# Side-chain preferences of a minibinder against a DUF433 protein

The target was a bacterial DUF433 domain-containing protein: MIGNAKWRDRAMIQDQPAGVHSDPRIMGGTPVFVGTRVPFQTLLDYLEAGQPLSDFLDDFPTVVREQAIAALEEAKEALLARARATG

The starting design was a 91-residue minibinder: SSLYDLSNVSPEERVKIMRMLMMIYLTLKAEGNPKAEELKKIILEAAKFVDLDDLYKAQKEAAEKAGDELISPESPEFKKLWKEIKKAKAQ

The two are predicted to dock like this:
């Protein structure tokens, strides 16, 4: 579905905290927050249901706020890949 | 012309994508993250491809189910964003 696995791998090697990574040995490669088994989709589900970031962090305390913010920026890029208009 | 074109995505998926972008924007804005303004520009360009009645209805239904005032159509933050979306769509 998302066609840019290289972008996710590069996020793990950047200076800033990595948000999400995919490891085939964890939940079949489902993107999870680095250092946790919390799926990235869980954060998206919270936001789609209208729950604030603080509720997500309270429910999944192994995810730090900066990590969640980085993941939201990554989600923005993934959604934009589906909406890209120029060739 | 728009840099972000949703014409290849179904009307239902357009609403879902737009809602998620709006929710990410509102979250980043509440956190004081300056990248929120870049995302807002993208939302305004993409709005041309989405039915605003469907989008508003979906947002209202989600807010009623969740009970969260931040995403409520009555919240100041949502009203401000929605006003800009309507303005962009009319252009």
């Amino acid at each position: 579905m998302i066609g840019n696995a290289k972008w996710r791998d590069r996020a793990m090697i950047q200076d800033q905290p990595a948000g999400v990574h995919s490891d085939p040995r964890i939940m079949g490669g489902t993107p999870v927050f680095v250092g946790t088994r919390v799926p990235f989709q869980t954060l998206l589900d919270y936001l789609e249901a209208g729950q604030p970031l603080s509720d997500f962090l309270d429910d999944f305390p192994t995810v730090v706020r900066e990590q969640a913010i980085a993941a939201l920026e990554e989600a923005k890029e993934a959604l934009l890949a589906r909406a890209r208009a120029t060739g | 012309s728009s840099l972000y074109d949703l014409s290849n995505v179904s009307p239902e998926e357009r609403v879902k994508i737009m809602r998620m972008l709006m929710m990410i924007y509102l979250t980043l804005k509440a956190e004081g993250n300056p990248k929120a303004e870049e995302l807002k520009k993208i939302i305004l360009e993409a709005a041309k491809f989405v039915d605003l009645d469907d989008l508003y209805k979906a947002q209202k239904e989600a807010a009623e189910k969740a009970g969260d005032e931040l995403i409520s159509p009555e919240s100041p933050e949502f009203k401000k964003l929605w006003k800009e979306i309507k303005k962009a769509k009319a252009q």

The site was largely helical. Target Leu44, Leu47, Leu53, Ile69, Leu72, Leu79 and Leu80 formed a hydrophobic surface, accompanied by charged residues such as Arg65, Glu73, Lys76 and Arg82 and by a short loop from Gly50 to Pro52. Binder helix 1 covered most of this surface, assisted by helix 2 and the N-terminal loop, while the end of helix 3 and the following loop met target Gly50.

All structures and binding outcomes described here were predicted by computation, and none came from an experiment. Each mutant was built from and compared with the template, meaning the best design at that point.

## Helix 1 and its neighbouring contacts

Mutating threonine 27 to tyrosine weakened the modelled interaction. Binder Thr27 had rested against target Leu53 and Leu72, whereas the mutant could not be placed reliably on the target. The space between these leucines may have been too small for an aromatic ring.

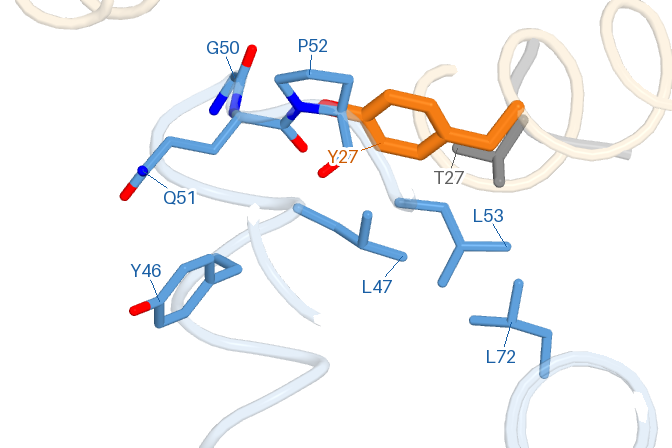
Threonine 27 to tyrosine, overlaid on the template's pose near target Leu53 and Leu72, with the old side chain gray, the new one orange and target residues blue. Here and below, any dashes link polar atoms that lie close in one sampled model; the discussion ignores those that don't recur across predictions.

Glutamate 31 to arginine was predicted to be severely damaging. Binder Glu31 had formed a salt bridge with target Arg65 and lain against Leu53 and Ile69. No dependable complex emerged for the mutant, plausibly because the mutation replaced an attractive pair with two positive charges.

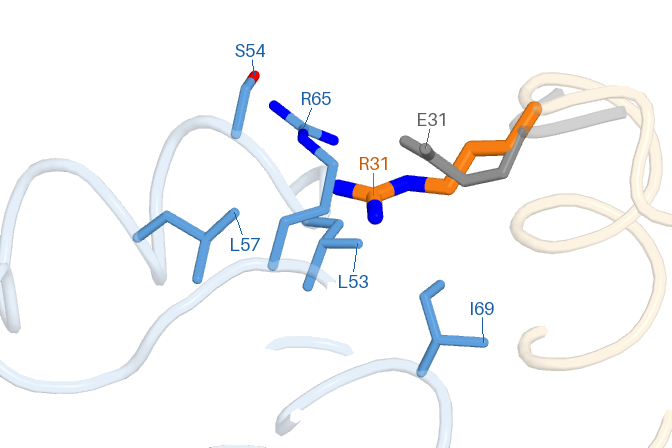
Glutamate 31 to arginine, overlaid on the template's pose near target Leu53, Arg65 and Ile69.

With leucine 28 to phenylalanine and aspartate 68 to glycine, the modelled interaction became much stronger. Binder Phe28 kept the leucine's contacts with target Ile69 and Leu72 and also reached Glu73. In the binder loop, Asp68 had leaned on target Gly50, whereas Gly68 made a backbone hydrogen bond with target Ala49. Binder Leu70 gained another with target Gly50, and binder Ala66 met target Ala49, although binder Glu31 lost target Ile69. A broader ring and a more flexible loop could both have contributed. This mutant became the template.

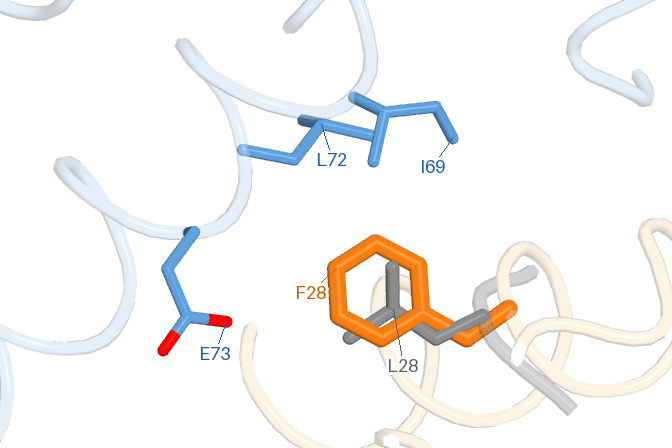
Leucine 28 to phenylalanine, with target Ile69, Leu72 and Glu73.

Combining leucine 21 to phenylalanine with lysine 35 to glutamate made the modelled interaction much weaker. Binder Leu21 had touched target Lys76, Leu79 and Leu80, and the ring kept only the leucines. On helix 2, Glu35 formed a salt bridge with target Lys76 but put a negative charge beside target Glu73, where the lysine had lain. Repulsion may have compounded a poorer fit.

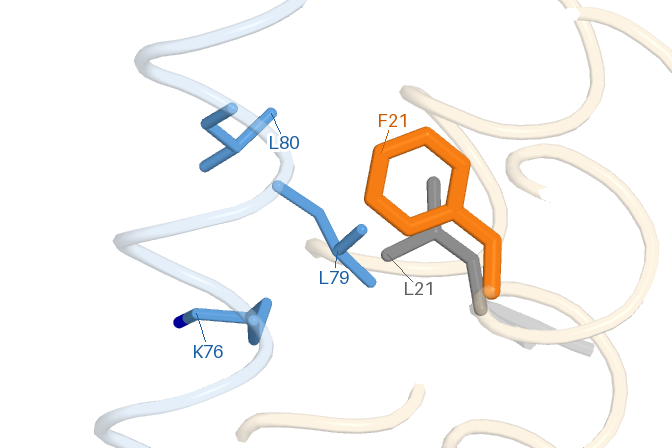
Leucine 21 to phenylalanine, with target Lys76, Leu79 and Leu80.

Isoleucine 24 to glutamine, together with glutamate 31 to isoleucine, was predicted to be highly damaging. Binder Ile24 had sat against target Leu72 and Lys76, and binder Glu31 had paired with target Arg65. The mutant had no reliable binding geometry, perhaps because it both brought an amide into a hydrophobic contact and removed a salt bridge.

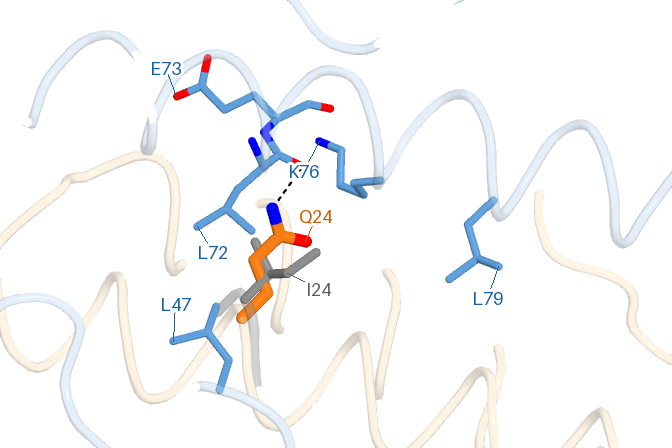
Isoleucine 24 to glutamine, with target Leu47, Leu72 and Lys76.

The modelled interaction also weakened sharply with isoleucine 24 to lysine and threonine 27 to tryptophan. Binder Ile24 had contacted target Leu72 and Lys76, and binder Thr27 target Leu53, but the mutant's placement was uncertain. A positive charge near target Lys76 and a bulky indole in a threonine's space were both plausible causes.

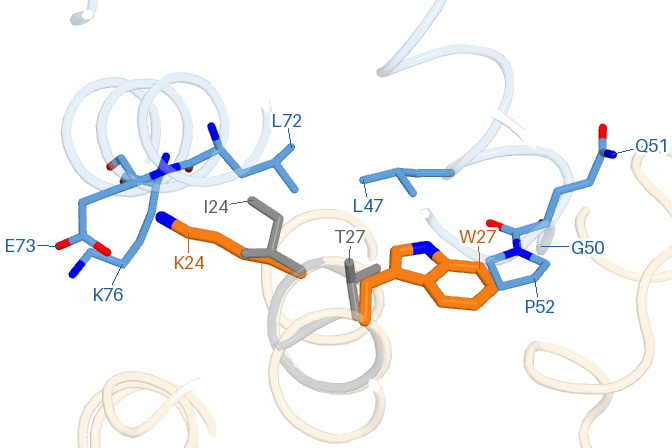
Isoleucine 24 to lysine and threonine 27 to tryptophan, overlaid on the template's pose near target Leu47, Leu72 and Lys76.

## The N-terminal loop and the helical face

Aspartate 5 to proline with valine 9 to leucine was predicted to be damaging. Before and after mutation, these loop positions only grazed the target around Arg82 and Ala83. Elsewhere, binder Tyr4, Leu21 and Phe28 lost target Leu80, Lys76 and Ile69, respectively, while binder Ile24 gained target Ala75 and binder Glu31 regained target Ile69. The altered loop may have shifted how the binder sat.

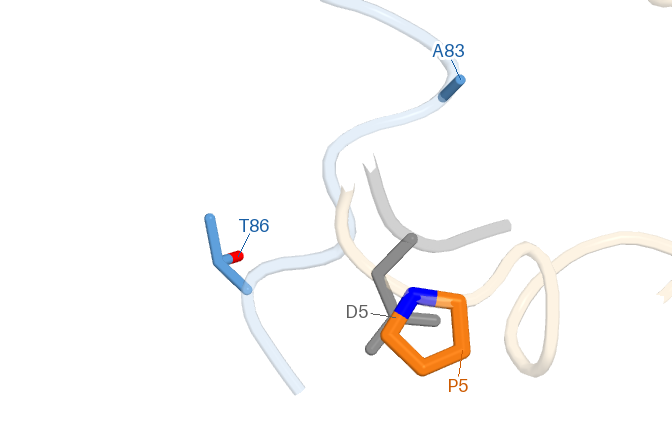
Aspartate 5 to proline, with target Ala83 and Thr86.

A much weaker modelled interaction followed leucine 6 to arginine and isoleucine 24 to asparagine. Binder Leu6 had covered target Ala83, and binder Ile24 had lain on target Leu72 and Lys76. The mutant yielded no trustworthy complex. Both mutations put polar groups where hydrocarbon had met the target, so either could have been responsible.

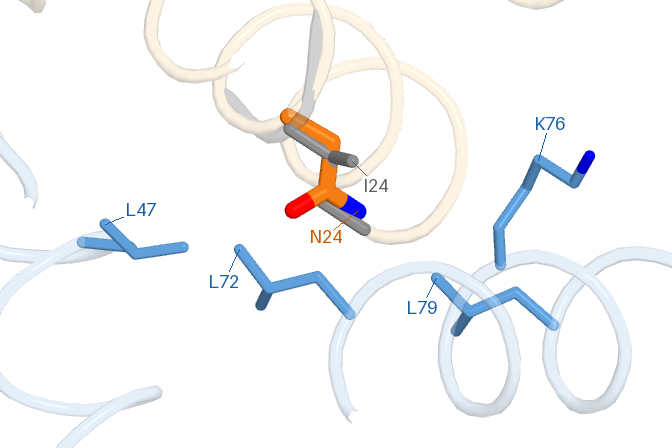
Isoleucine 24 to asparagine, overlaid on the template's pose near target Leu72 and Lys76.

Threonine 27 to phenylalanine, paired with isoleucine 71 to arginine, was predicted to be very damaging. Binder Phe27 added target Leu47 and Leu72 to the threonine's contact with Leu53, but binder Arg71 only brushed target Ala49 and Gly50, where the isoleucine had packed. Binder Arg19 lost its hydrogen bond to the backbone of target Glu48, and binder Phe28 and Glu31 lost packing against target Ile69 and Arg65, respectively. The ring may have gained its contacts at its neighbours' expense.

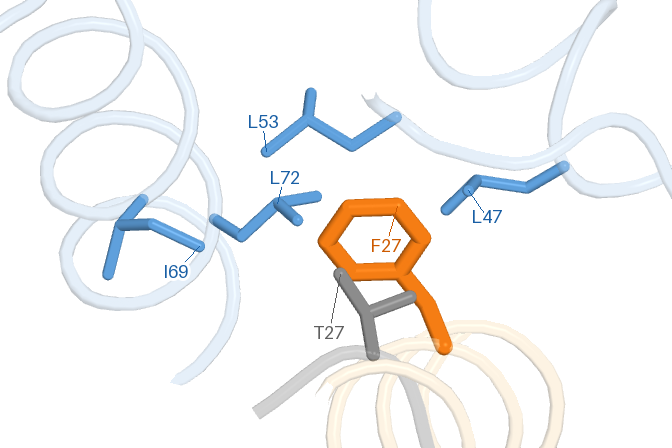
Threonine 27 to phenylalanine, with target Leu47, Leu53 and Leu72.

Mutating glutamate 13 to leucine and phenylalanine 28 to serine greatly weakened the modelled interaction. Binder Leu13 still touched target Arg82 but could not reproduce the glutamate's salt bridge. Binder Ser28 scarcely reached target Leu72, whereas the ring had spanned Ile69, Leu72 and Glu73. Both losses probably mattered, though their effects were not separated.

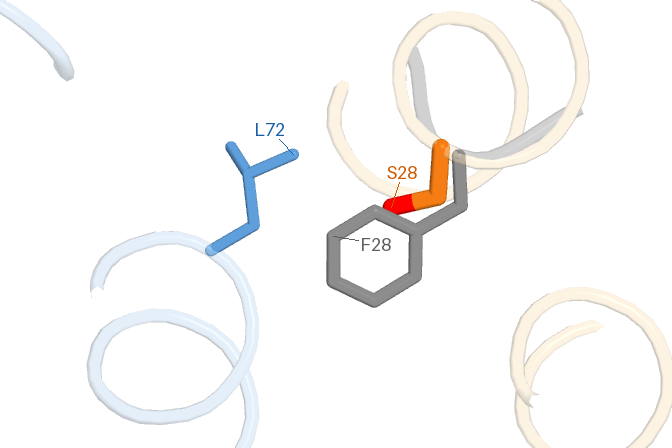
Phenylalanine 28 to serine near target Leu72, with the template overlaid on the mutant's pose.

Glutamate 31 to aspartate with leucine 39 to serine was predicted to be tolerated, with no clear change, and the template was kept. The shorter binder Asp31 gave up packing against target Leu53 and Arg65 but preserved the salt bridge. Binder Ser39 hydrogen-bonded to target Lys76, against which the leucine had rested, and other contacts were both gained and lost. Retaining the charge at position 31 appeared to matter more than retaining the length.

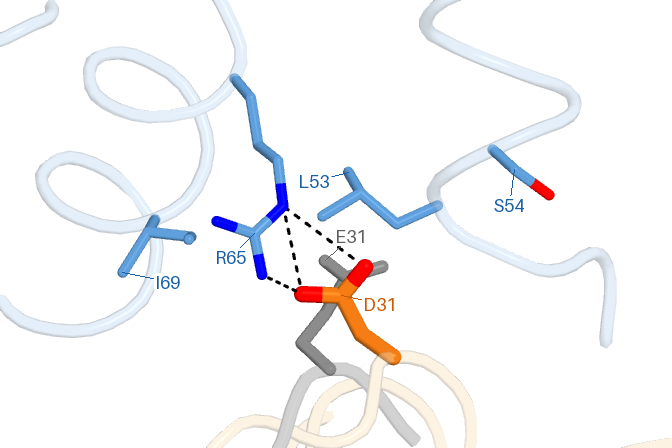
Glutamate 31 to aspartate, with target Leu53 and Arg65.

## The end of helix 3, the loops and the hydrophobic centre

Alanine 66 to glycine strengthened the modelled interaction and was carried into the template. Binder Ala66 had pressed against target Ala49, which the glycine hardly touched, while binder Leu70 gained a contact with target Gln51. Removing a methyl group at the end of helix 3 may have let the adjoining loop settle more favorably.

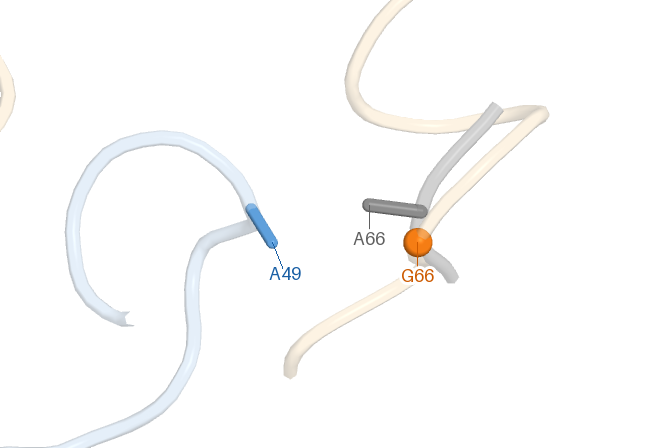
Alanine 66 to glycine, with target Ala49.

The modelled interaction grew weaker with glutamate 31 to glutamine and glutamate 69 to methionine. Binder Gln31 kept its packing against target Leu53 and Arg65, but hydrogen bonding replaced the salt bridge. Binder Met69 preserved a backbone hydrogen bond with target Gly50, while binder Leu70 lost target Gln51. The missing charge at position 31 was a likely cause, consistent with the tolerance of aspartate, although the methionine could not be excluded.

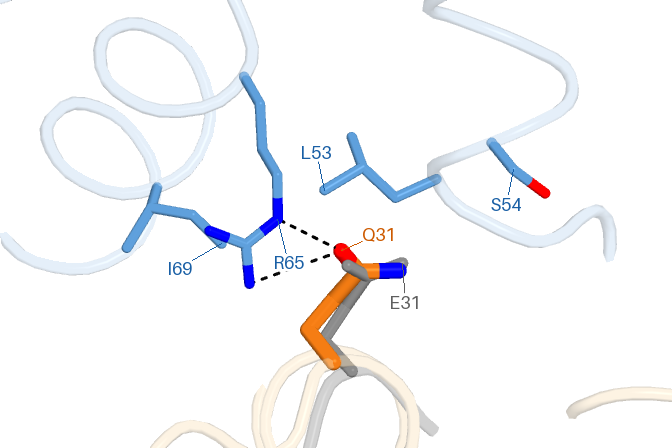
Glutamate 31 to glutamine, with target Leu53 and Arg65.

Isoleucine 17 to serine and phenylalanine 28 to methionine were together predicted to be severely damaging. Binder Ser17 lost the isoleucine's contact with target Leu79. Binder Met28 only skimmed target Glu73 and Lys76, whereas the ring had covered Ile69 and Leu72. The binder's N-terminal loop also lost contacts with target Leu80 and Ala83, suggesting that reduced packing along helix 1 loosened the wider interface.

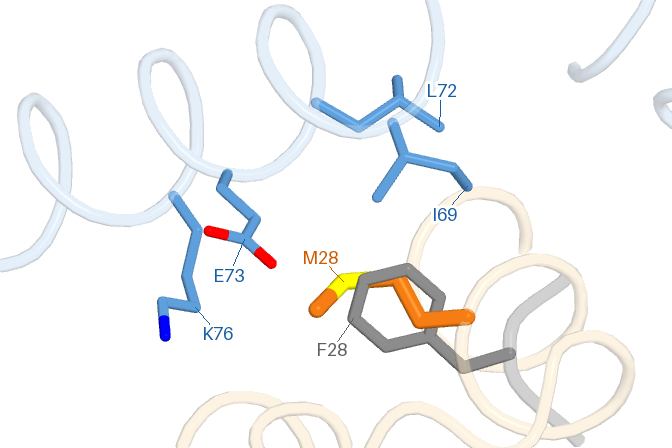
Phenylalanine 28 to methionine, with target Ile69, Leu72, Glu73 and Lys76.

On its own, leucine 21 to phenylalanine weakened the modelled interaction. The ring again kept target Leu79 and Leu80 but lost Lys76, so leucine's shape seemed the better fit. The penalty was smaller than when binder Glu35 had accompanied it, which suggested a separate cost for that charge reversal, although the templates differed.

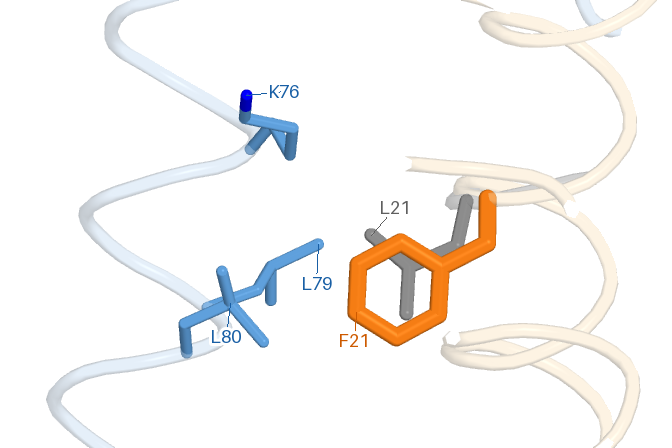
Leucine 21 to phenylalanine, beside target Lys76, Leu79 and Leu80.

Tyrosine 4 to phenylalanine with phenylalanine 28 to valine was predicted to be damaging. Binder Phe4 stayed on target Leu80 and exchanged Arg84 for Ala83. Binder Val28 made no lasting contact in place of the ring's with target Ile69 and Leu72, and binder Lys35 lost its salt bridge with target Glu73. Valine was probably too short to fill the gap.

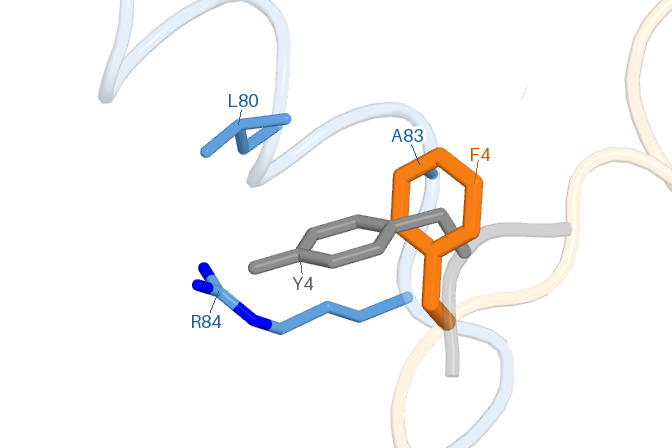
Tyrosine 4 to phenylalanine, with target Leu80, Ala83 and Arg84.

Valine 9 to alanine and leucine 70 to tyrosine left the modelled interaction far weaker. Binder Leu70 had lain along target Gly50, Gln51 and Pro52, with a backbone hydrogen bond to Gly50, and the tyrosine retained only Pro52. Binder Ala9 lost a marginal contact with target Arg82, and binder Asp5 lost its backbone hydrogen bond with target Ala83. The larger local change pointed to position 70, without isolating it.

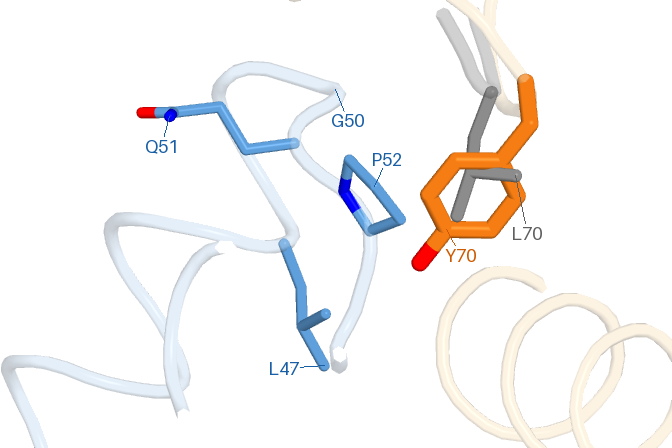
Leucine 70 to tyrosine, with target Gly50, Gln51 and Pro52.

Isoleucine 24 to valine was predicted to be highly damaging. Binder Ile24 had packed against target Leu72 and Lys76, whereas valine only just reached Leu72. Binder Ile17 and Leu70 also lost target Leu79 and Gln51, respectively. So large a cost for one methylene group implied a close fit, in keeping with the poor predictions for every mutant carrying a polar residue here.

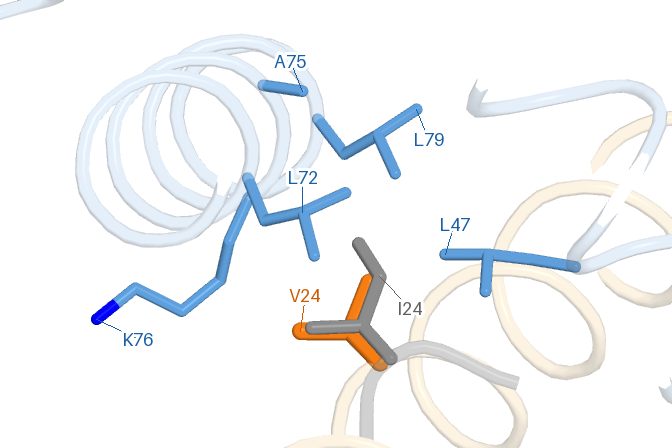
Isoleucine 24 to valine, with target Leu72, Ala75 and Lys76.

Alanine 46 to isoleucine with isoleucine 71 to glycine was predicted to be advantageous, and both mutations were kept. Binder Ile46 lightly touched target Leu80 and Ala83, where alanine had made no stable contact. Binder Gly71 traded packing against target Ala49 and Gly50 for a backbone hydrogen bond with Gly50. Binder Leu3 and Asp5 gained contacts with target Ala85, and binder Met20 with target Leu47, while binder Leu70 lost some packing. Either added bulk on helix 2 or greater loop freedom could have explained the gain.

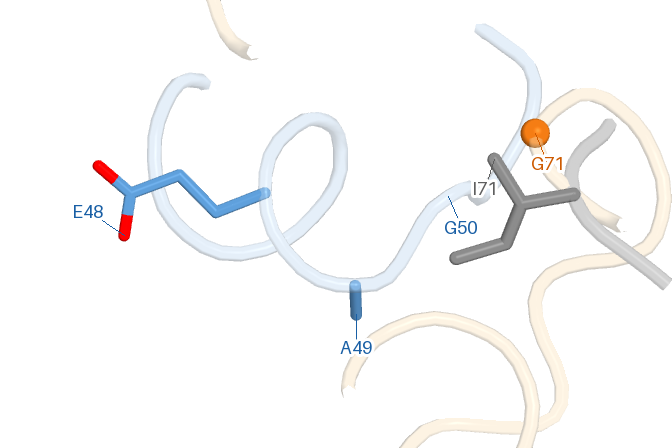
Isoleucine 71 to glycine, with target Glu48, Ala49 and Gly50.

## The interface as a whole

The best design carried Phe28, Ile46, Gly66, Gly68 and Gly71, and its modelled interaction was much stronger than that of the starting design: SSLYDLSNVSPEERVKIMRMLMMIYLTFKAEGNPKAEELKKIILEIAKFVDLDDLYKAQKEAAEKGGGELGSPESPEFKKLWKEIKKAKAQ

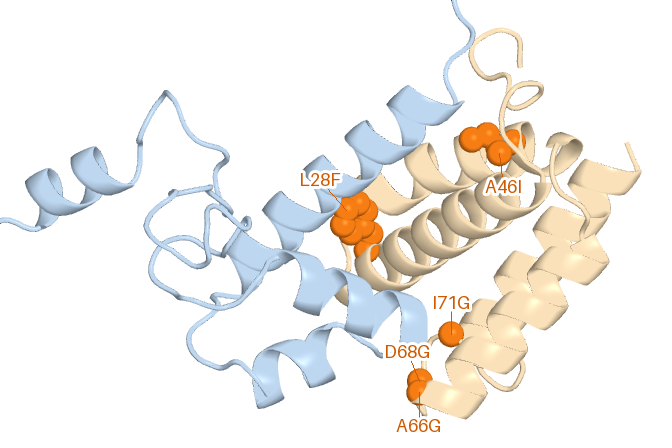
The final complex, with the target pale blue, the binder pale orange and side chains that differ from the start as orange spheres.

The predictions favored a closely fitted hydrophobic face on binder helix 1, with leucine at 21, isoleucine at 24, a small residue such as threonine at 27 and phenylalanine at 28. Binder Ile17 and Met20 extended this face over target Leu79. Around it they favored complementary charges, most clearly an acid at binder position 31 for target Arg65 and, less certainly, binder Glu13 for target Arg82 and binder Lys35 for target Glu73. Against target Ala49 to Pro52, they favored backbone hydrogen bonding, with glycines at binder positions 66, 68 and 71 and leucine at 70, although only Gly66 was tested alone.

The predictions disfavored aromatic rings at binder positions 21 and 27, a shorter side chain at 24 and a positive charge at 31. Paired mutations also argued against polar residues at 17 or 24, smaller residues at 28, tyrosine at 70 and arginine at 71.